Engineer: The target is a DUF4242 domain-containing protein from Polyangiaceae: MHIAFVVHVVKGLDPEELLSDETKRETQAVLMSMEDAAKMGFSASGVQVKPGQEACLIVVAKRDAPWIARALEQHDKVAGFQQVDVNIG

The starting binder is a nanobody, numbered sequentially along its chain: QLQLQESGPGLVKPSETLSLTCTVSGGSVSSRFLLLSWIRQPPGKGLEWIGHIFLHVNTNYNPSLENRVTISVDTSKNQFSLKLSSVTAADTAVYYCARANGVSMGRLYYDYRGQGTLVTVSS

Predicted starting complex, target first:
Amino acid sequence: MHIAFVVHVVKGLDPEELLSDETKRETQAVLMSMEDAAKMGFSASGVQVKPGQEACLIVVAKRDAPWIARALEQHDKVAGFQQVDVNIG
Amino acid sequence: QLQLQESGPGLVKPSETLSLTCTVSGGSVSSRFLLLSWIRQPPGKGLEWIGHIFLHVNTNYNPSLENRVTISVDTSKNQFSLKLSSVTAADTAVYYCARANGVSMGRLYYDYRGQGTLVTVSS
Repeated sequence: MHIAFVVHVVKGLDPEELLSDETKRETQAVLMSMEDAAKMGFSASGVQVKPGQEACLIVVAKRDAPWIARALEQHDKVAGFQQVDVNIG
Repeated sequence: QLQLQESGPGLVKPSETLSLTCTVSGGSVSSRFLLLSWIRQPPGKGLEWIGHIFLHVNTNYNPSLENRVTISVDTSKNQFSLKLSSVTAADTAVYYCARANGVSMGRLYYDYRGQGTLVTVSS
């Protein structure tokens, strides 16, 4: 069972720097742009991006989702995030 | 701690199917290996992406190979596999399995890769 987060970040932030290397190894999170996520079959209708911001997707096992949420809450370049259903189509 | 290891025959006859297995360790394939790729390097050439599997079900293949490639996962054995049918000498290469932790601008970013296994296609 997997959880996805749509993460809104300030424009120009490299999505690969959103999580520490240790967090990525320990949670095995997969980070991707919303464009790449669509190519991977992810559907996240209704995602609204404000001017000056970008959105990306983090996919992680359900048991690791609290760790990811905590890291995002503490990241000063994250404008917000929301948990979404994983729909691979 | 996380490791990937390729295994399979080193010699395959033309027109037959190349079959490789990647055994993963240091974590469950179901929770620690969400995006997995097969890549290869023909002699004297650069790395070529063969395909990947996301969340153990979503596959994407290099368009130049897609008619001949199948990638699958066996979570009970902590393995994922490559089958490449109808091989020719052009398929001779070192084959690697790899885990990606990100995708950006259509590129996968790998943080773990196996040592590679040479497969020679020859009569």

Analyst: All structures and effects on binding here are computed predictions, plausible but not measured.

Engineer: Were the binder to carry Val103→Lys, how would it fare against the starting sequence?

Analyst: Likely worse. Val103, in CDR3, makes a backbone-to-backbone hydrogen bond with target Leu31 and rests against Met32 and Asp36. With lysine, no reliable binding pose emerges. A long, charged side chain probably suits the surface of target Met32 less than a compact, nonpolar one.

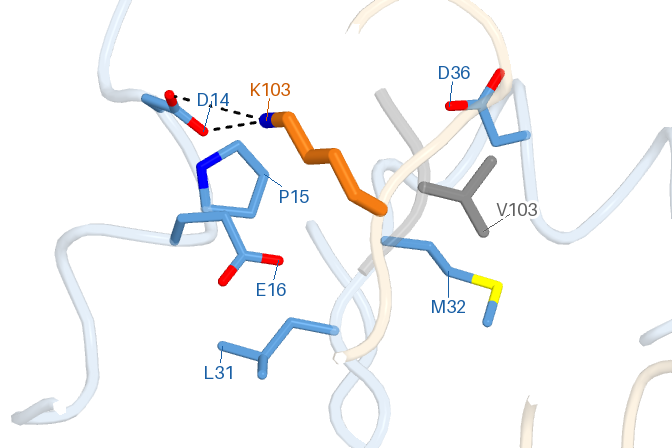
Val103→Lys, with the old side chain gray, the new one orange, and target residues including Leu31, Met32 and Asp36 blue. Dashes in these pictures mark polar contacts in a single prediction; some don't hold up in repeat predictions, and the text doesn't count them.

Engineer: Where does Asn58→Val land relative to the parent sequence, the best design so far?

Analyst: On par, by prediction, so the swap is not kept. This CDR2 residue trades a hydrogen bond to the backbone of target Met40 for packing against that residue, and still touches Ile88. Elsewhere, binder Asn101 gains a hydrogen bond and Gly106 loses one, so the changes may cancel.

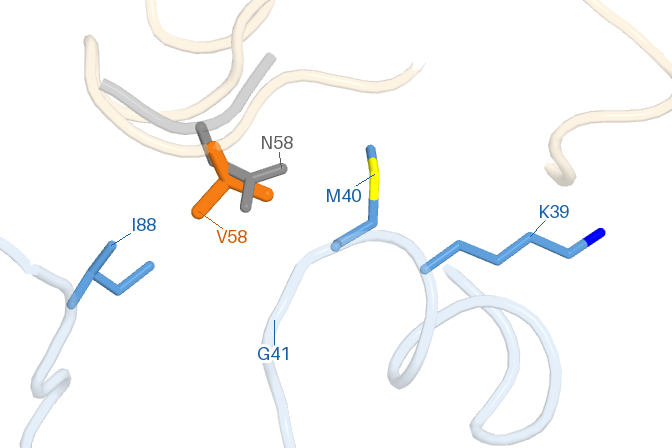
Asn58→Val beside target Met40 and Ile88.

Engineer: Does the nanobody bind better with Arg32→Leu?

Analyst: No, it is predicted to bind worse. Arg32, in CDR1, forms a salt bridge with target Asp64, hydrogen-bonds to the Glu26 backbone and leans on Gln28, though it sits near the like-charged Arg63. Leucine's side chain can make neither polar bond, which may be why the variant's placement is uncertain.

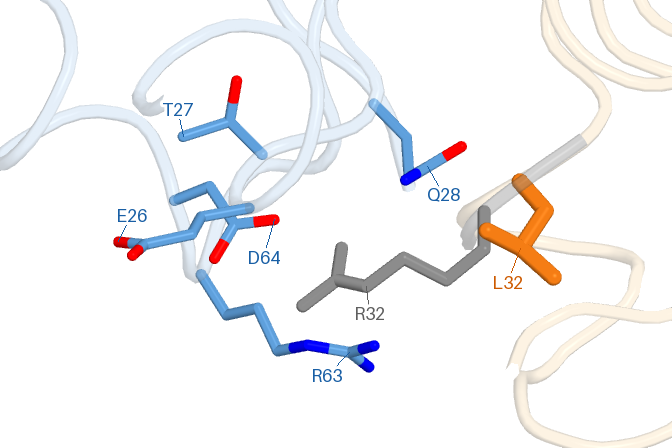
Arg32→Leu with target Glu26, Gln28, Arg63 and Asp64.

Engineer: Is Gly106→Tyr likely to make the binder stickier?

Analyst: No, likely less sticky. The backbone of Gly106, in CDR3, hydrogen-bonds to target Asp36, and the tyrosine variant has no dependable pose. Glycine may allow a turn or a close approach that a side chain hinders.

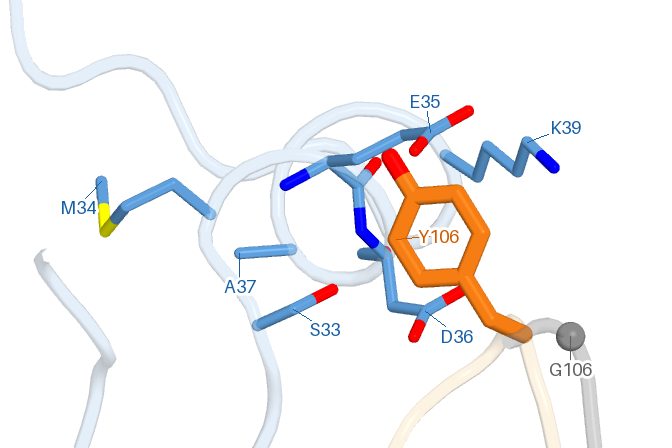
Gly106→Tyr laid onto the earlier design's pose, near target Glu35, Asp36 and Lys39.

Engineer: How would a binder carrying Tyr112→Asn fare?

Analyst: Likely worse than the parent sequence. Tyr112, in CDR3, only grazes target Arg25, yet with asparagine the complex is no longer well defined. So faint a contact does not explain the result.

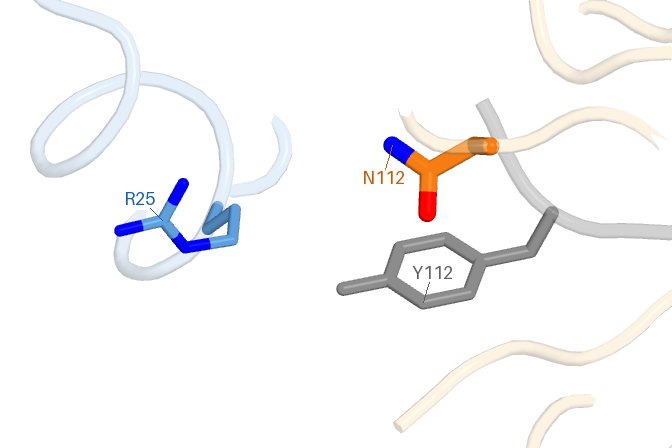
Tyr112→Asn beside target Arg25.

Engineer: Where does the Phe54→Val variant land?

Analyst: Below the parent sequence in the predictions. Phe54, in CDR2, lies against a hydrophobic patch of target Met32, Met40, Val59 and Ile88. Valine gives no convincing arrangement. It is also nonpolar, but probably too short to span the surface that the ring covers.

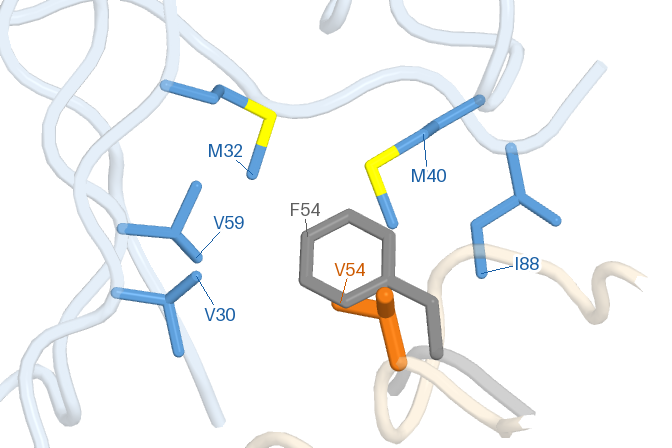
Phe54→Val among target Met32, Met40, Val59 and Ile88.

Engineer: Does Ser31→Gln improve binding?

Analyst: No, predicted binding is about the same, and serine stays. Either residue at this CDR1 position hydrogen-bonds to target Arg63. Binder Arg32 no longer sits close to that arginine's charge, but this brings no evident benefit.

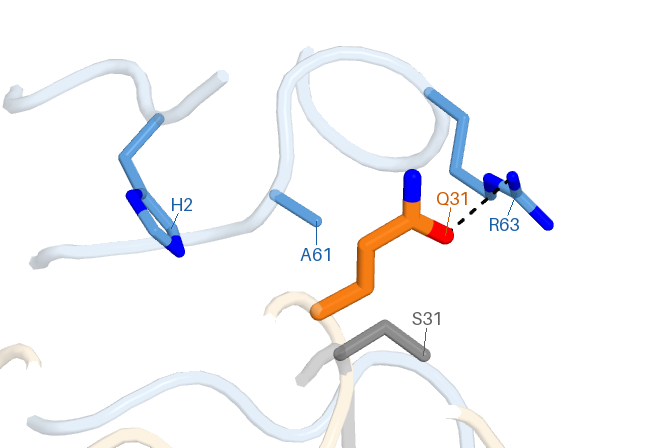
Ser31→Gln with target His2, Ala61 and Arg63.

Engineer: Should Val103→Arg make the binder stickier?

Analyst: No, likely less sticky. Valine's backbone pairing with target Leu31 and its packing against Met32 and Asp36 give way to an uncertain pose. As with lysine, a positive charge near acidic Asp36 seems a poor substitute for a snug nonpolar fit.

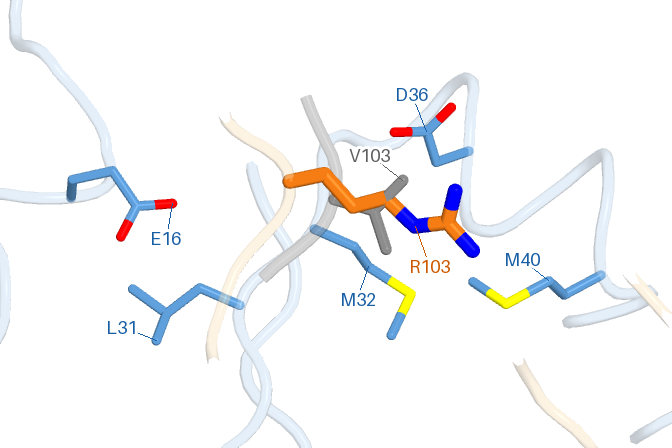
Val103→Arg near target Leu31, Met32 and Asp36.

Engineer: Were the binder to carry Gly106→Arg, how would it do?

Analyst: Likely worse than the parent sequence. Arginine could in principle pair with target Asp36, which glycine reaches through its backbone, but no clear binding mode appears. Together with the tyrosine trial, this suggests that the loop tolerates bulk poorly here.

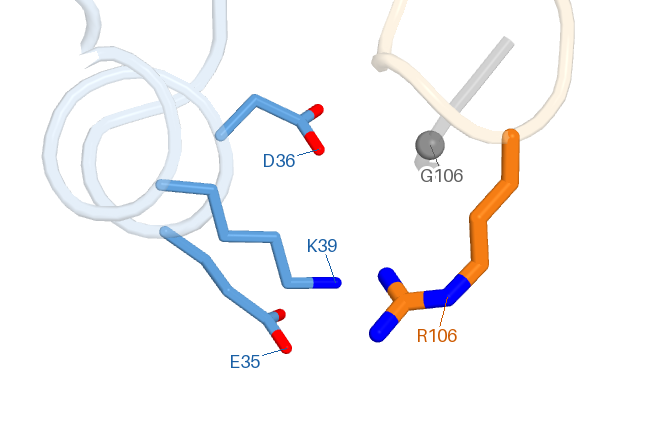
Gly106→Arg laid onto the earlier design's pose, with target Glu35, Asp36 and Lys39.

Engineer: Where does Gly102→Tyr fall relative to the parent sequence?

Analyst: It is computed to be on par, and is not carried forward. Gly102, in CDR3, only brushes target Val30 and Leu31, whereas tyrosine packs against Pro15 and Leu31. Its loop neighbours gain contacts too, but binder Leu35 and His52 lose target Met40, and binder Phe54 loses target Ile88. The gains and losses appear to balance.

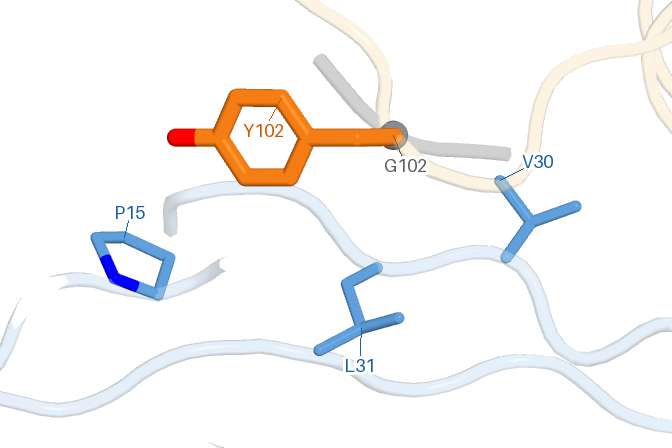
Gly102→Tyr with target Pro15, Val30 and Leu31.

Engineer: Does the nanobody bind better with Gly102→Ser?

Analyst: Yes, it is predicted to bind better, and this becomes the parent sequence. Serine hydrogen-bonds to target Glu16 and rests against Leu31. Binder Val103 also gains target Met40, while binder Leu34 loses target Val60. The small hydroxyl seems to find a polar partner without the CDR2 packing losses seen with tyrosine.

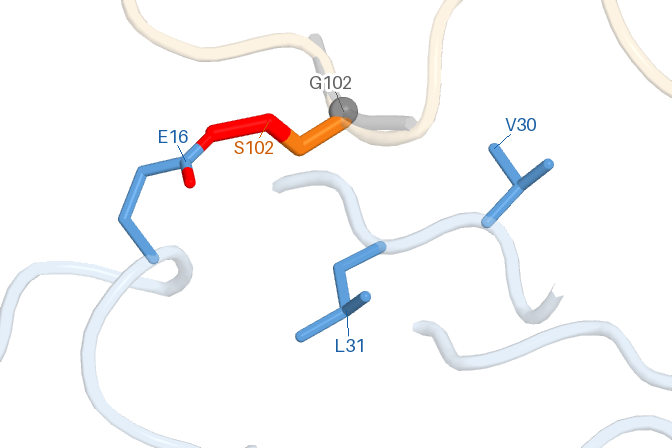
Gly102→Ser with target Glu16, Val30 and Leu31.

Engineer: With Ser102 in place, is Arg32→Glu likely to add stickiness?

Analyst: No, it likely reduces it. Arginine's salt bridge to target Asp64 and its bond to the Glu26 backbone give way to a poorly defined complex. Reversing the charge beside those acidic residues plausibly turns attraction into repulsion.

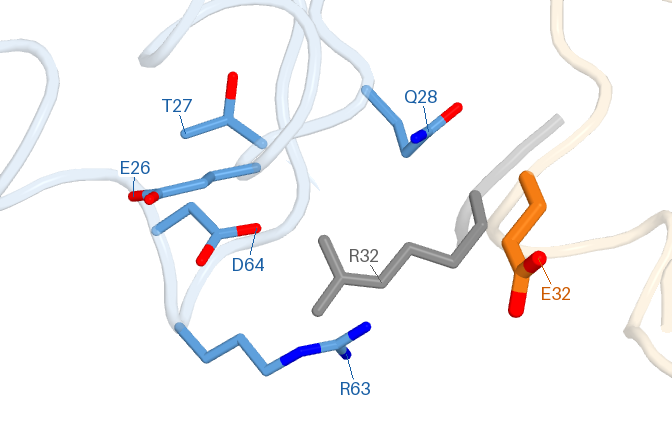
Arg32→Glu near target Glu26, Arg63 and Asp64.

Engineer: How would the binder fare with Val103→Asn?

Analyst: Likely far worse than the parent sequence. Valine now touches target Met40 as well as Met32 and Asp36, and asparagine yields no trustworthy pose. Since asparagine is similar in size but polar, the position appears to need hydrophobic character. Valine's branching may also favor the extended backbone that pairs with target Leu31.

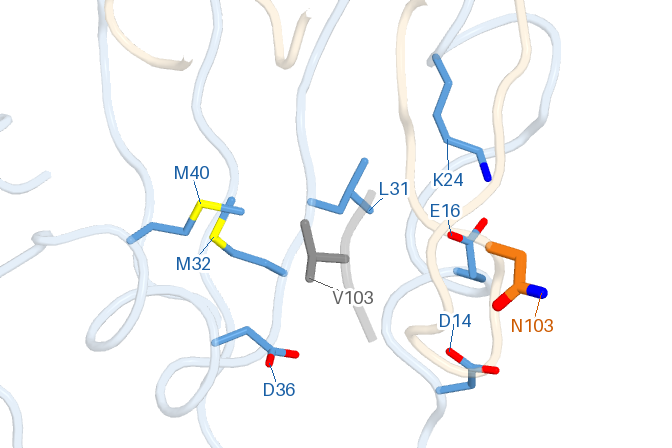
Val103→Asn laid onto the earlier design's pose, with target Leu31, Met32, Asp36 and Met40.

Engineer: Where does Asn101→Val land?

Analyst: Below the parent sequence, as modelled. Asn101, in CDR3, pairs its backbone with that of target Leu31, and the valine variant cannot be placed with confidence. Valine could make the same backbone bond, so the contacts alone leave this unexplained.

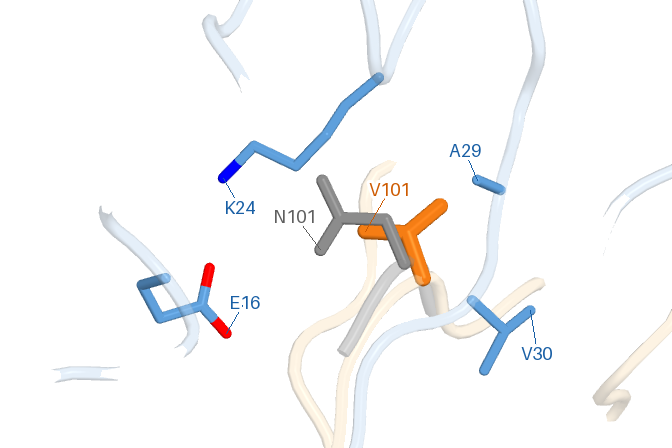
Asn101→Val near target Glu16, Lys24, Ala29 and Val30.

Engineer: Is binding better with Val29→Gly?

Analyst: Yes, it is predicted to be far better, and Gly29 joins Ser102 in the parent sequence. Val29, in CDR1, has no stable target contact, and glycine merely skims target Arg63. Elsewhere, binder Ser31 gains contact with target Gln28 and a hydrogen bond to the Ala61 backbone, and binder Leu55 reaches target Val86. Binder Arg32 eases away from target Gln28 and the like-charged Arg63, while binder Ser30 loses its backbone bond to target His2. Glycine probably lets the loop settle into a more suitable shape.

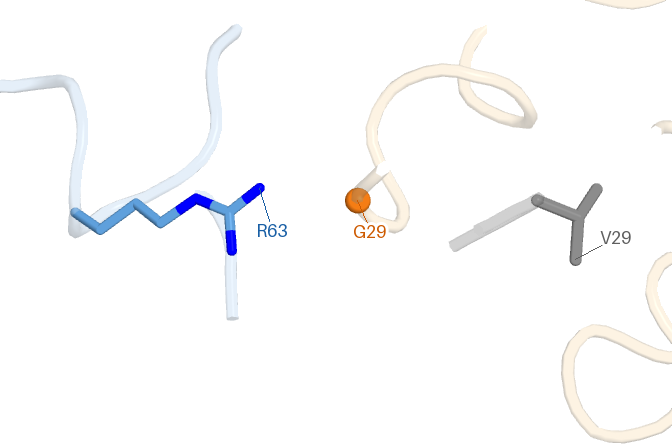
Val29→Gly near target Arg63, with the old binder laid onto the new pose.

Engineer: Would Gly29→Ser make the binder stickier?

Analyst: No, likely much less sticky. Serine makes no lasting contact of its own. The bond from binder Ser30 to target His2 returns, and that from binder Ser31 to target Ala61 disappears. This partial reversal suggests that even a small side chain disfavors the shape glycine permits.

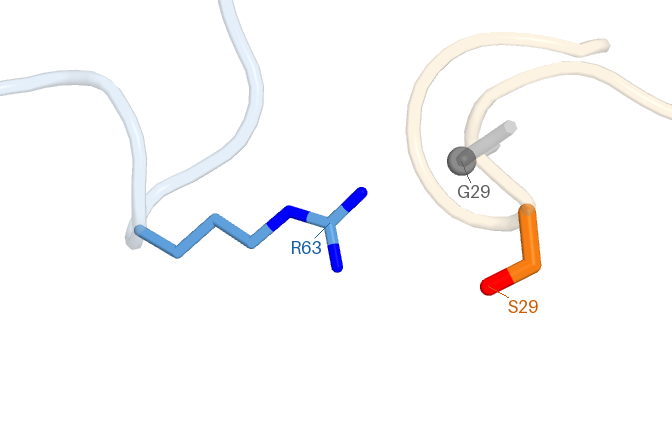
Gly29→Ser beside target Arg63.

Engineer: Were the binder to carry Tyr112→Ser, how would it compare?

Analyst: Likely on par with the parent sequence, so tyrosine stays. It only lightly touches target Arg25 and Gln28, and serine holds no steady contact. Asparagine fares worse here in an earlier parent, but the contacts do not show whether the residue or the background makes the difference.

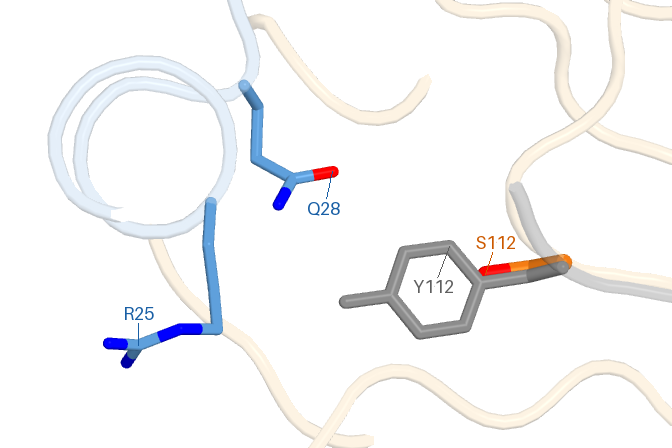
Tyr112→Ser with target Arg25 and Gln28.

Engineer: Where does Arg32→Ala land relative to the parent sequence?

Analyst: Above it in the predictions, and the swap is kept. With Gly29 present, Arg32 only brushes target Gln28, whereas Ala32 bonds to it through its backbone. Binder Ser28 gains a backbone bond to the same glutamine, and binder Val57 meets target Gly89, though binder Ser31 loses target Gln28 and Ala61. Unlike in the leucine and glutamate trials, arginine has no salt bridge to give up, and a small residue may let the loop draw closer.

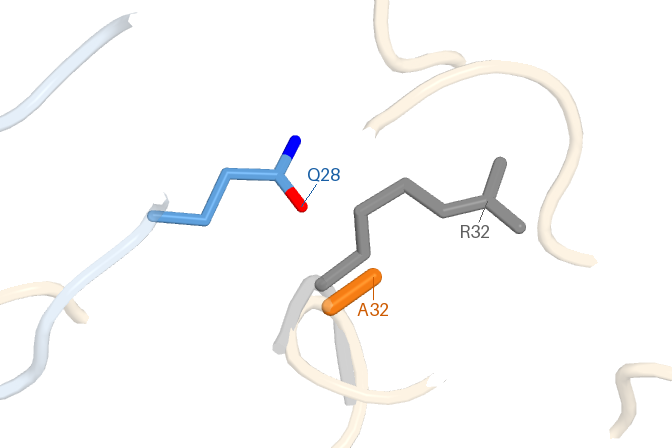
Arg32→Ala beside target Gln28.

Engineer: Does the nanobody bind better with Ala32→Tyr?

Analyst: No, binding is expected to be far worse. Tyrosine finds no stable contact, the backbone bonds from binder positions 28 and 32 to target Gln28 vanish, and binder Val57 leaves target Gly89. Binder Tyr112 bonds to Gln28 instead, apparently without compensating. The ring probably keeps CDR1 from lying close to the target.

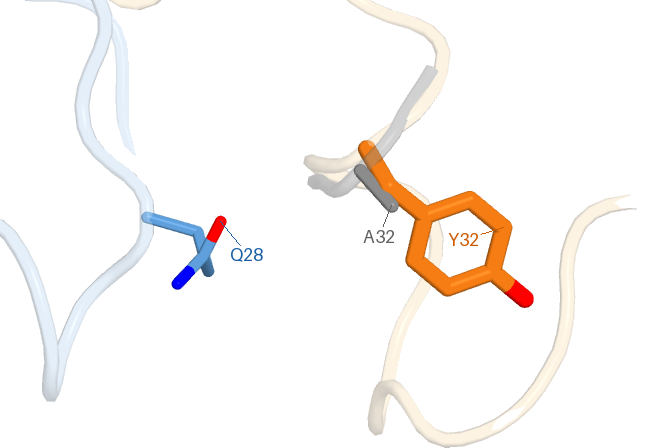
Ala32→Tyr beside target Gln28.

Engineer: Which design ranks highest overall?

Analyst: The Val29→Gly/Arg32→Ala/Gly102→Ser variant, which has a confidently modelled interface and is predicted to bind far better than the start. Its sequence is: QLQLQESGPGLVKPSETLSLTCTVSGGSGSSAFLLLSWIRQPPGKGLEWIGHIFLHVNTNYNPSLENRVTISVDTSKNQFSLKLSSVTAADTAVYYCARANSVSMGRLYYDYRGQGTLVTVSS

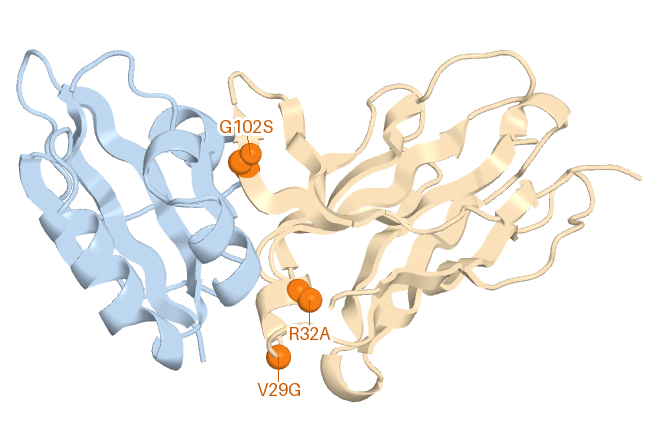
The whole final complex, with the target pale blue, the binder pale orange, and the Val29→Gly/Arg32→Ala/Gly102→Ser changes as orange spheres.

Engineer: What does this target want from a binder?

Analyst: The predictions favor nonpolar side chains over target Val30, Met32, Met40, Val59 and Ile88, supplied by binder Leu34, Leu35, Phe54 and Leu55. Of these, only position 54 is varied, and there the aromatic ring is preferred to valine.

In CDR3, they favor backbone bonds from Asn101 and Val103 to target Leu31, and from Met105 and Gly106 to target Asp36. That stretch does best with asparagine at 101, a small hydroxyl at 102 to reach target Glu16, a compact hydrophobic residue at 103 and glycine at 106.

In CDR1, they favor glycine at 29 and, alongside it, alanine at 32, with binder Ser28, Ala32 and CDR3's Arg99 all bonding to target Gln28. They disfavor charged or polar residues at 103, bulk at 106, even a small side chain at 29, and a large one at 32 once Gly29 is in place.